Side-chain changes in a nanobody directed at a helical transposase surface

A helical surface that mixes aromatic and aliphatic side chains with charged ones poses two chemical problems at once. A binder has to cover the nonpolar groups closely, and it has to leave each charge with either water or a suitable partner. The surface examined here belonged to a gammaproteobacterial transposase IS204/IS1001/IS1096/IS1165 DDE domain-containing protein, and the binder was a nanobody (VHH) of 121 residues. All structures were generated by modelling, and all effects on binding were predicted from them rather than measured.

Target sequence: MNGTMTSDQAIACLNLALERNKQLFSDAYHLSHAALDLLDQPNMDAEKFTQYQRKRRQADLKYLEAIEHLRLIMAEYPVHLFSAQNSIHEPQGCRIDRSGKHA

Starting nanobody sequence: QWQLVESGGGLVQAGGSLRLSCTASGFTSGIIFLGWYRQTAGNEREWVALITRNGGTVYADSVKGRFTISRDNAKNTVYLQMNSLKPEDTAVYYCTAELTNPRTLFMTEYWGQGTPVTVSS

Modelled complex:
Amino acid sequence: MNGTMTSDQAIACLNLALERNKQLFSDAYHLSHAALDLLDQPNMDAEKFTQYQRKRRQADLKYLEAIEHLRLIMAEYPVHLFSAQNSIHEPQGCRIDRSGKHA
Amino acid sequence: QWQLVESGGGLVQAGGSLRLSCTASGFTSGIIFLGWYRQTAGNEREWVALITRNGGTVYADSVKGRFTISRDNAKNTVYLQMNSLKPEDTAVYYCTAELTNPRTLFMTEYWGQGTPVTVSS
């Protein structure tokens, strides 16, 4: 990525970004299931349906965030790095390890 | 191929009744709720009555006590019994289904073509 970054540093940064991306998808999954739990309540009413709609929107936004973050990761790193295994933990100075939005 | 087919709309006098039906076909699984929205000219669609996958029902305040939603699970058909109709109920009624994709967790809304209901005074 950077002209000064070693191959090992690039692989470590990619792995950190992919770990963050997996967390974003996990968060979307849990929000989606929380929304479905609201729908599955007995004695559904307009207030509970509004709570469902709010939670559903949160889940959808988190899912879209996860997709955009993945797109940015794939645009930032060369394809050959995605086949590498990397045990290095939490490297410093990665460009997208914190966010992946609106760089 | 999925499809929502609506029927039962028409012209009725105030105080009258209509029964709408909507059959969902081509859906293998993942229906979260079925139901009805309505739209008057120049306005956004508003929900009217919905039935969830577990049989929970919800009604807009404007139709409570007058409209009843029900479902035939074997046929994936939802019905809206509309009683004590008022001129304010005049709208195009849309059947809707919300589905989840189990692989992507993405929710998709499907809509029928709409069935017009006119309540004359």

Residues were numbered sequentially along each chain, without an antibody numbering scheme. In the starting model, the nanobody's first two binding loops, CDR1 and CDR2, lay against a nonpolar patch that included target Leu36, Leu39 and Phe49, and CDR2 also reached target Asp40. The third loop, CDR3, met target Tyr29, Leu36, Tyr52, Arg56 and Tyr63. Each candidate was made from, and compared with, the best design up to that point, termed the reference.

In comparison to the reference, the binder carrying Leu50Lys showed a predicted loss of affinity. Leu50 in CDR2 had rested against the ring of target Phe49, whereas the lysine variant could not be placed reliably on the target. A charge is costly to bury beside a nonpolar patch, which probably accounted for the loss. The starting design remained the reference.

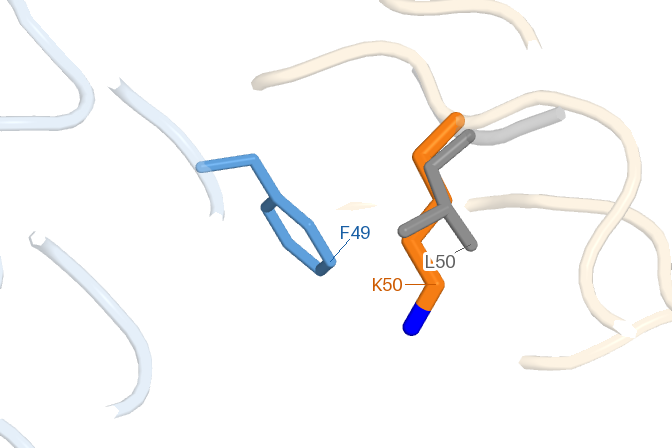
Leu50Lys beside target Phe49, with the old side chain in gray, the new one in orange and the target in blue. Each close-up shows one of several predicted models, with close polar atoms joined by dashes; some don't hold up in repeat predictions, and the text doesn't count them.

The Leu105Phe variant was predicted to be inconsequential and was not retained. Leu105 in CDR3 lay against target Tyr29, and phenylalanine kept that contact while also reaching target His33. The larger ring thus touched more of the helix without an evident benefit.

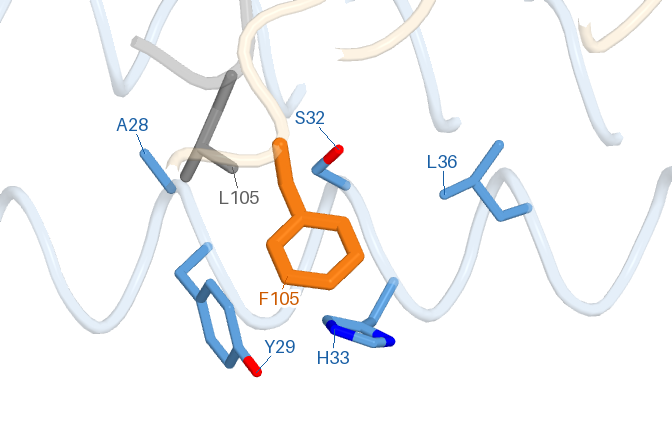
Leu105Phe with target Ala28, Tyr29, Ser32, His33 and Leu36.

Taken on its own, Arg53Tyr appeared to disfavor binding in the model. Arg53 in CDR2 had formed a salt bridge with target Asp40, and no dependable arrangement of the complex emerged with tyrosine. A neutral phenol can donate a hydrogen bond but cannot balance a carboxylate's charge, so the ion pair probably mattered. Arginine was kept.

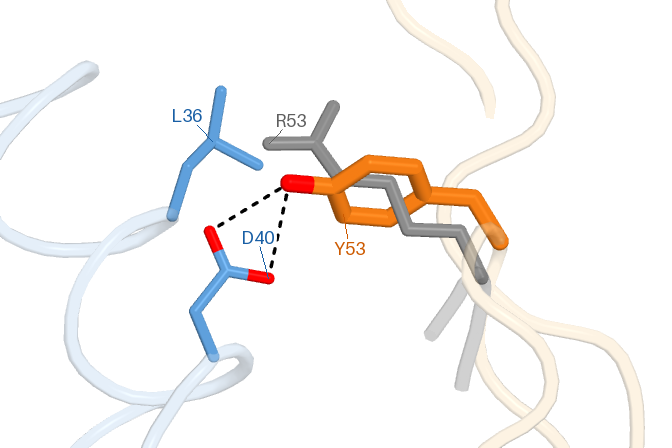
Arg53Tyr with target Leu36 and Asp40.

Relative to the reference, the binder carrying Leu50Lys and Thr104Ile showed a large loss of predicted affinity and was set aside. Before the changes, Leu50 had contacted target Phe49, and Thr104 in CDR3 had shared a backbone hydrogen bond with target Tyr63. The new contacts could not be assigned with confidence. The loss exceeded that for Leu50Lys alone, suggesting an additional cost from isoleucine, at least in this combination.

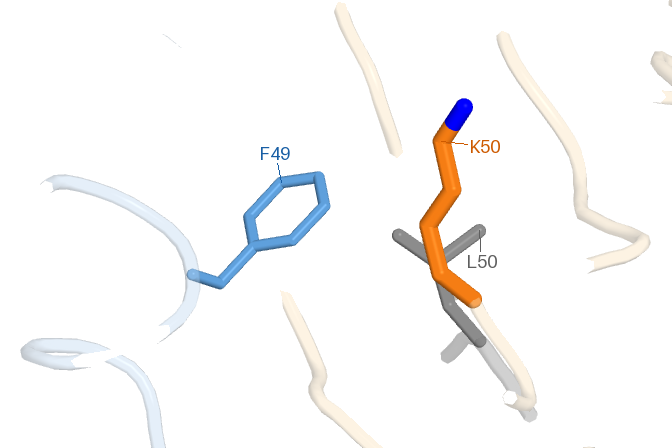
Leu50Lys, one change of the pair, with target Phe49.

For Tyr59Phe, the computed verdict was neutral, and the reference stood. This CDR2 residue only grazed target Ala46 with either side chain. The change removed a hydroxyl group at the margin of the interface, where it apparently contributed little.

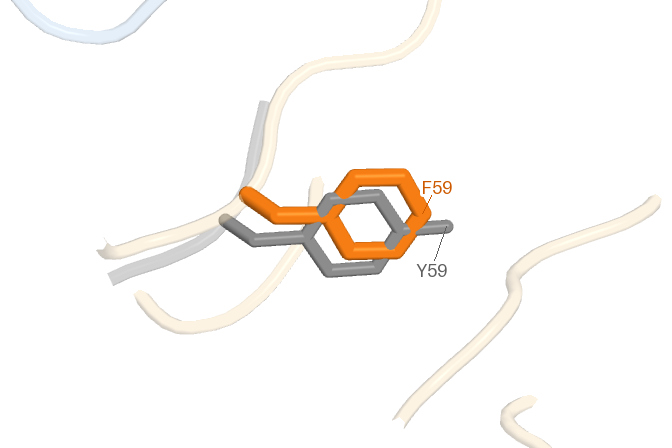
Tyr59Phe, with no target residue close enough to be drawn.

Taken together, Leu50Asn and Asn54Ser were predicted to disfavor binding strongly, and neither was kept. The original CDR2 residues had supplied packing against target Phe49 and a hydrogen bond to target Asp40, respectively, but the variant's position on the target was uncertain. Asparagine is a polar substitute for leucine, and serine may have been too short to reach the aspartate. Either change or both could have caused the loss.

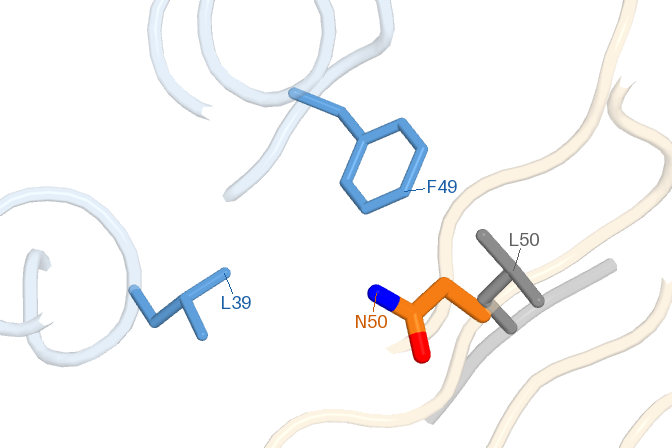
Leu50Asn with target Leu39 and Phe49.

Compared with the reference, the binder carrying Leu105Arg showed essentially no change in predicted affinity and was not adopted. Arginine lay against target Tyr29 as leucine had, while neighboring binder Phe106 gained contacts with target Phe25 and Tyr29. Tolerance of both an aromatic and a charged replacement suggested that position 105 was partly exposed, allowing arginine to pack while its charge stayed in water.

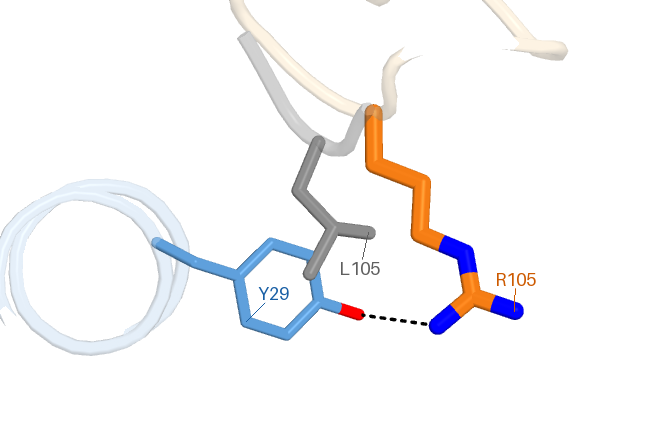
Leu105Arg with target Tyr29, the old binder superimposed on the new pose.

The candidate combining Leu50Asp and Leu105Ala was predicted to be strongly detrimental and was dropped. The two leucines had covered target Phe49 and Tyr29, respectively, and no trustworthy pose was obtained without them. A carboxylate was probably ill suited to the nonpolar surroundings of position 50, although its effect could not be separated from that of shortening residue 105.

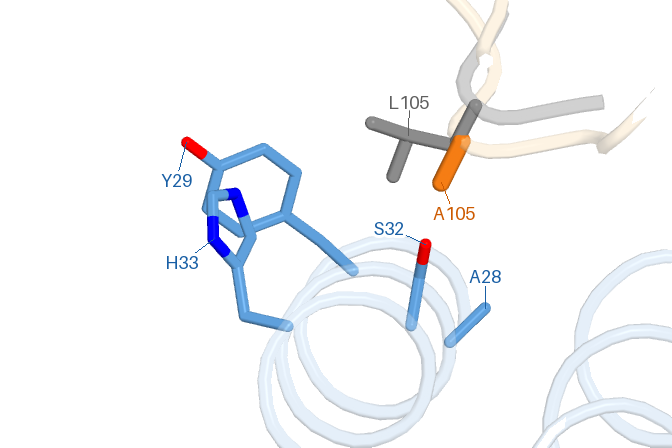
Leu105Ala with target Ala28, Tyr29, Ser32 and His33.

As a pair, Phe33Pro and Leu50His appeared to disfavor modelled binding, leaving the reference unchanged. Phe33 in CDR1 had contacted target Leu39, Phe49 and Tyr52, sharing Phe49 with binder Leu50. The variant gave no reliable geometry. Proline constrains the backbone and histidine is more polar than leucine, so either might have disturbed this nonpolar cluster.

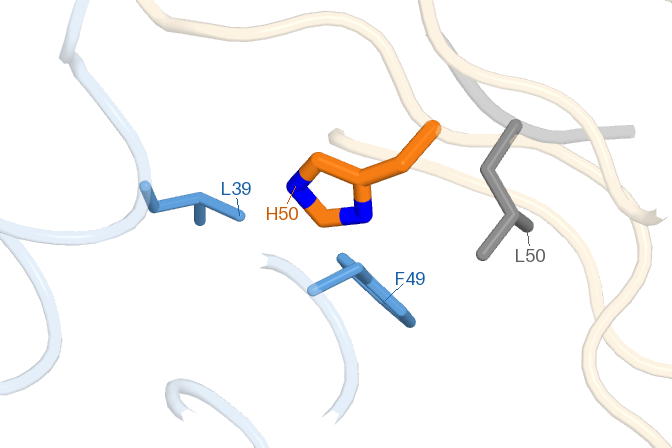
Leu50His with target Leu39 and Phe49.

In comparison to the reference, the binder carrying Phe106Val and Met107Ile showed a large gain in predicted affinity. Within CDR3, Val106 preserved the contact with target Tyr63. Ile107 kept methionine's contacts with target Leu36 and Arg56, and added packing against target Tyr52 and a backbone hydrogen bond with Arg56. Binder Thr100 also came to rest on target Leu36. Valine and isoleucine both branch close to the backbone, which may have settled the loop into a better fit, but neither change was tested alone. This candidate became the reference.

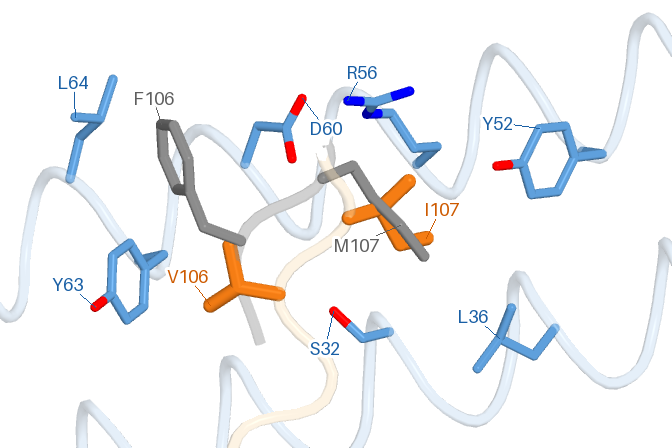
Phe106Val and Met107Ile with target Ser32, Leu36, Tyr52, Arg56, Asp60, Tyr63 and Leu64.

The Thr108Tyr variant was computed to be inconsequential and was not carried forward. Both side chains at this CDR3 position made only glancing contact with target Arg56. Adjacent binder Glu109 gained a salt bridge to that arginine, but the added contact brought no net advantage.

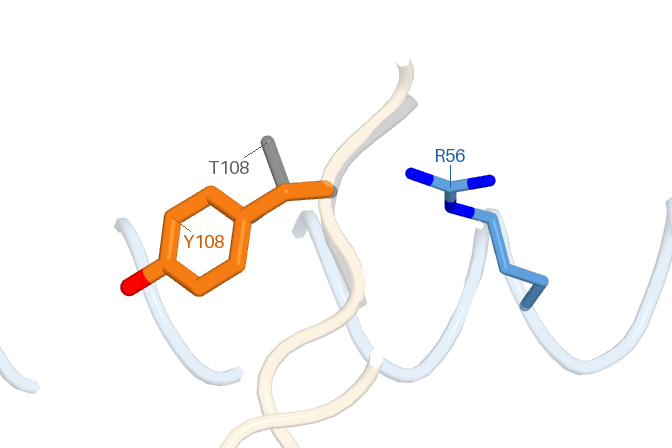
Thr108Tyr with target Arg56.

By itself, Thr104Met was predicted to disfavor binding strongly. In the current reference, Thr104 only brushed target Tyr29. Met104 packed against target His33 and Leu36 and formed a backbone hydrogen bond with target Ser32, while binder Leu105 gained contacts with target Ala28 and Tyr63. However, binder Phe33 lost its contact with target Leu39, binder Thr100 left target Leu36, and a salt bridge between binder Glu98 and target Arg56 was broken. The longer side chain seemed to gain local contacts by shifting the binder away from more valuable ones, and threonine was retained.

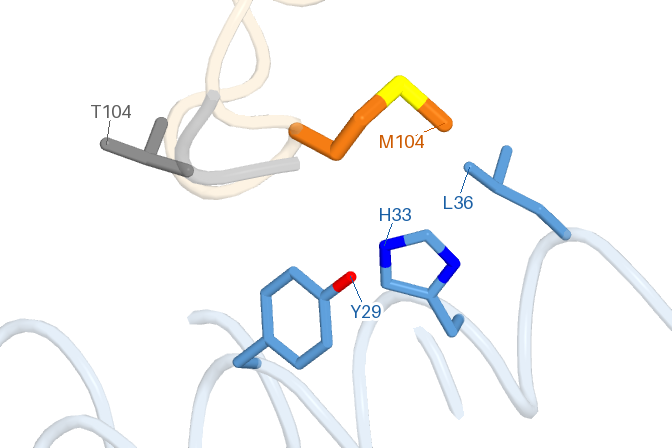
Thr104Met with target Tyr29, His33 and Leu36.

Against the reference, the binder carrying Glu109Asp showed a predicted gain in affinity. Glu109 in CDR3 had scarcely reached target Arg56, whereas aspartate formed a salt bridge with it. Being shorter by one methylene group, aspartate may have positioned the same charge with less flexibility to surrender. The bridge alone was an incomplete explanation, since glutamate had formed one in the Thr108Tyr candidate without benefit. Asp109 was incorporated into the reference.

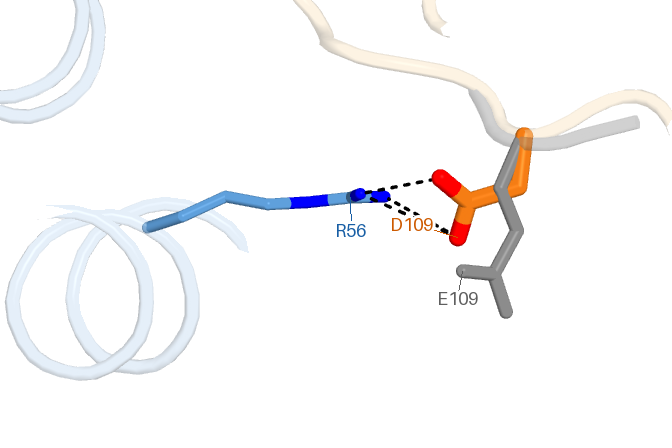
Glu109Asp with target Arg56.

For Asp109Ile, the predicted effect was strongly detrimental, so aspartate stayed. Isoleucine could not form the salt bridge and made only marginal contact with target Arg56. Binder Thr52 and Ile107 also lost their packing against target Leu39 and Leu36, respectively, and binder Asn54 lost a hydrogen bond to the backbone of target Asp40. These distant losses suggested that the acidic residue helped to orient the whole nanobody.

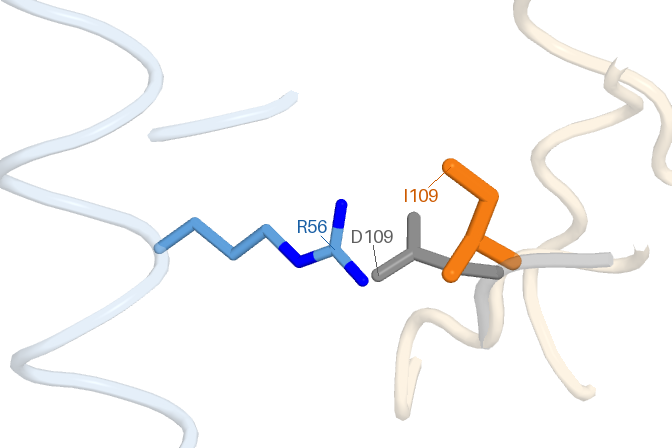
Asp109Ile with target Arg56.

In combination, Ile32Met and Leu50Tyr appeared to disfavor binding strongly in the model and were discarded. Ile32 in CDR1 had lain across target Leu36 and Leu39, but methionine found no consistent partner. Tyr50 still contacted target Phe49, while binder Thr52 lost contact with target Leu39. Poorer coverage of the target leucines was a plausible cause, though it could have arisen from the flexible methionine, the bulkier tyrosine or both.

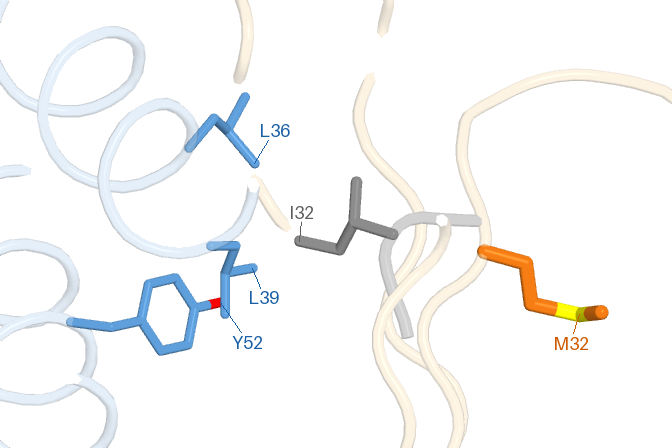
Ile32Met with target Leu36, Leu39 and Tyr52.

Compared with the reference, the binder carrying Phe33Leu showed a gain in computed affinity. Phenylalanine had touched target Leu39, Phe49 and Tyr52, whereas leucine retained only the contact with Phe49. The contacts therefore did not explain the gain, although a smaller side chain might have relieved crowding. This candidate became the reference.

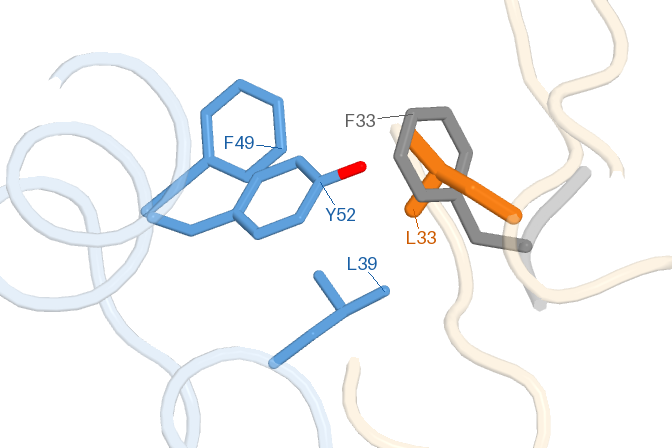
Phe33Leu with target Leu39, Phe49 and Tyr52.

The Thr104Val variant was predicted to be detrimental and was not kept. Both residues made only slight contact with target Tyr29, leaving no clear explanation at the interface. Valine resembles threonine in shape but has a methyl in place of the hydroxyl, so that polar group may have supported the loop's conformation or its solvation.

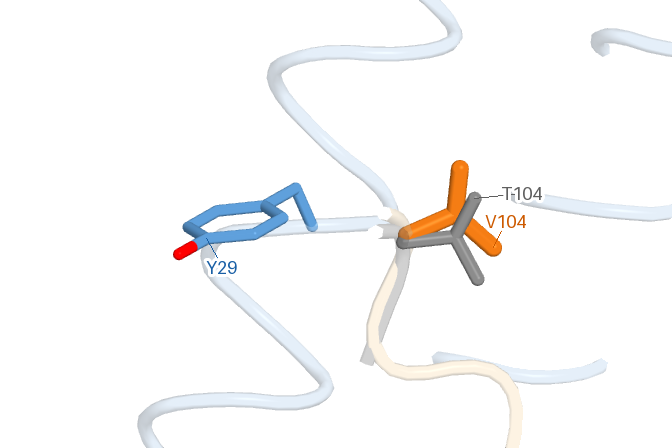
Thr104Val with target Tyr29.

The best design overall carried Phe33Leu, Phe106Val, Met107Ile and Glu109Asp. It was predicted to bind far better than the starting nanobody, and its interface was modelled with confidence.

Final nanobody sequence: QWQLVESGGGLVQAGGSLRLSCTASGFTSGIILLGWYRQTAGNEREWVALITRNGGTVYADSVKGRFTISRDNAKNTVYLQMNSLKPEDTAVYYCTAELTNPRTLVITDYWGQGTPVTVSS

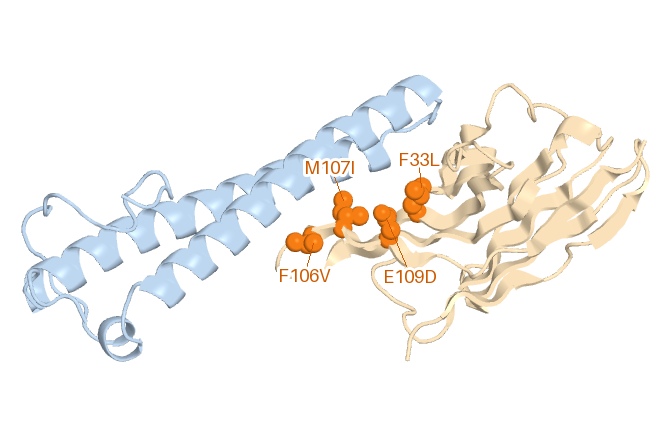
The final complex, with the target in pale blue, the binder in pale orange and the side chains that differ from the start as orange spheres.

For this target, the predictions favored medium-sized aliphatic side chains over the nonpolar surface. Binder Ile32 covered target Leu36 and Leu39, while binder Leu33 and Leu50 met target Phe49, with binder Trp47, Thr52 and Val58 packing nearby. In CDR3, Val106 and Ile107 were favored as a pair, the first against target Tyr63 and the second against target Leu36, Tyr52 and Arg56. The predictions also favored complementary partners for the target's charges: Arg53 and the hydrogen-bonding Asn54 for target Asp40, and acidic Glu98 and Asp109 for target Arg56, with the shorter acid preferred at 109.

The predictions argued against removing the charge at binder position 53 or 109, and against replacing Thr104 with a nonpolar residue. Every candidate that replaced Leu50 fared worse, although only lysine was tested alone. Binder positions 59, 105 and 108 tolerated the single changes tried but offered no gain. Additional contacts were not in themselves a guide to predicted affinity, which was best served by compact side chains that preserved the existing nonpolar fit and charge pairing.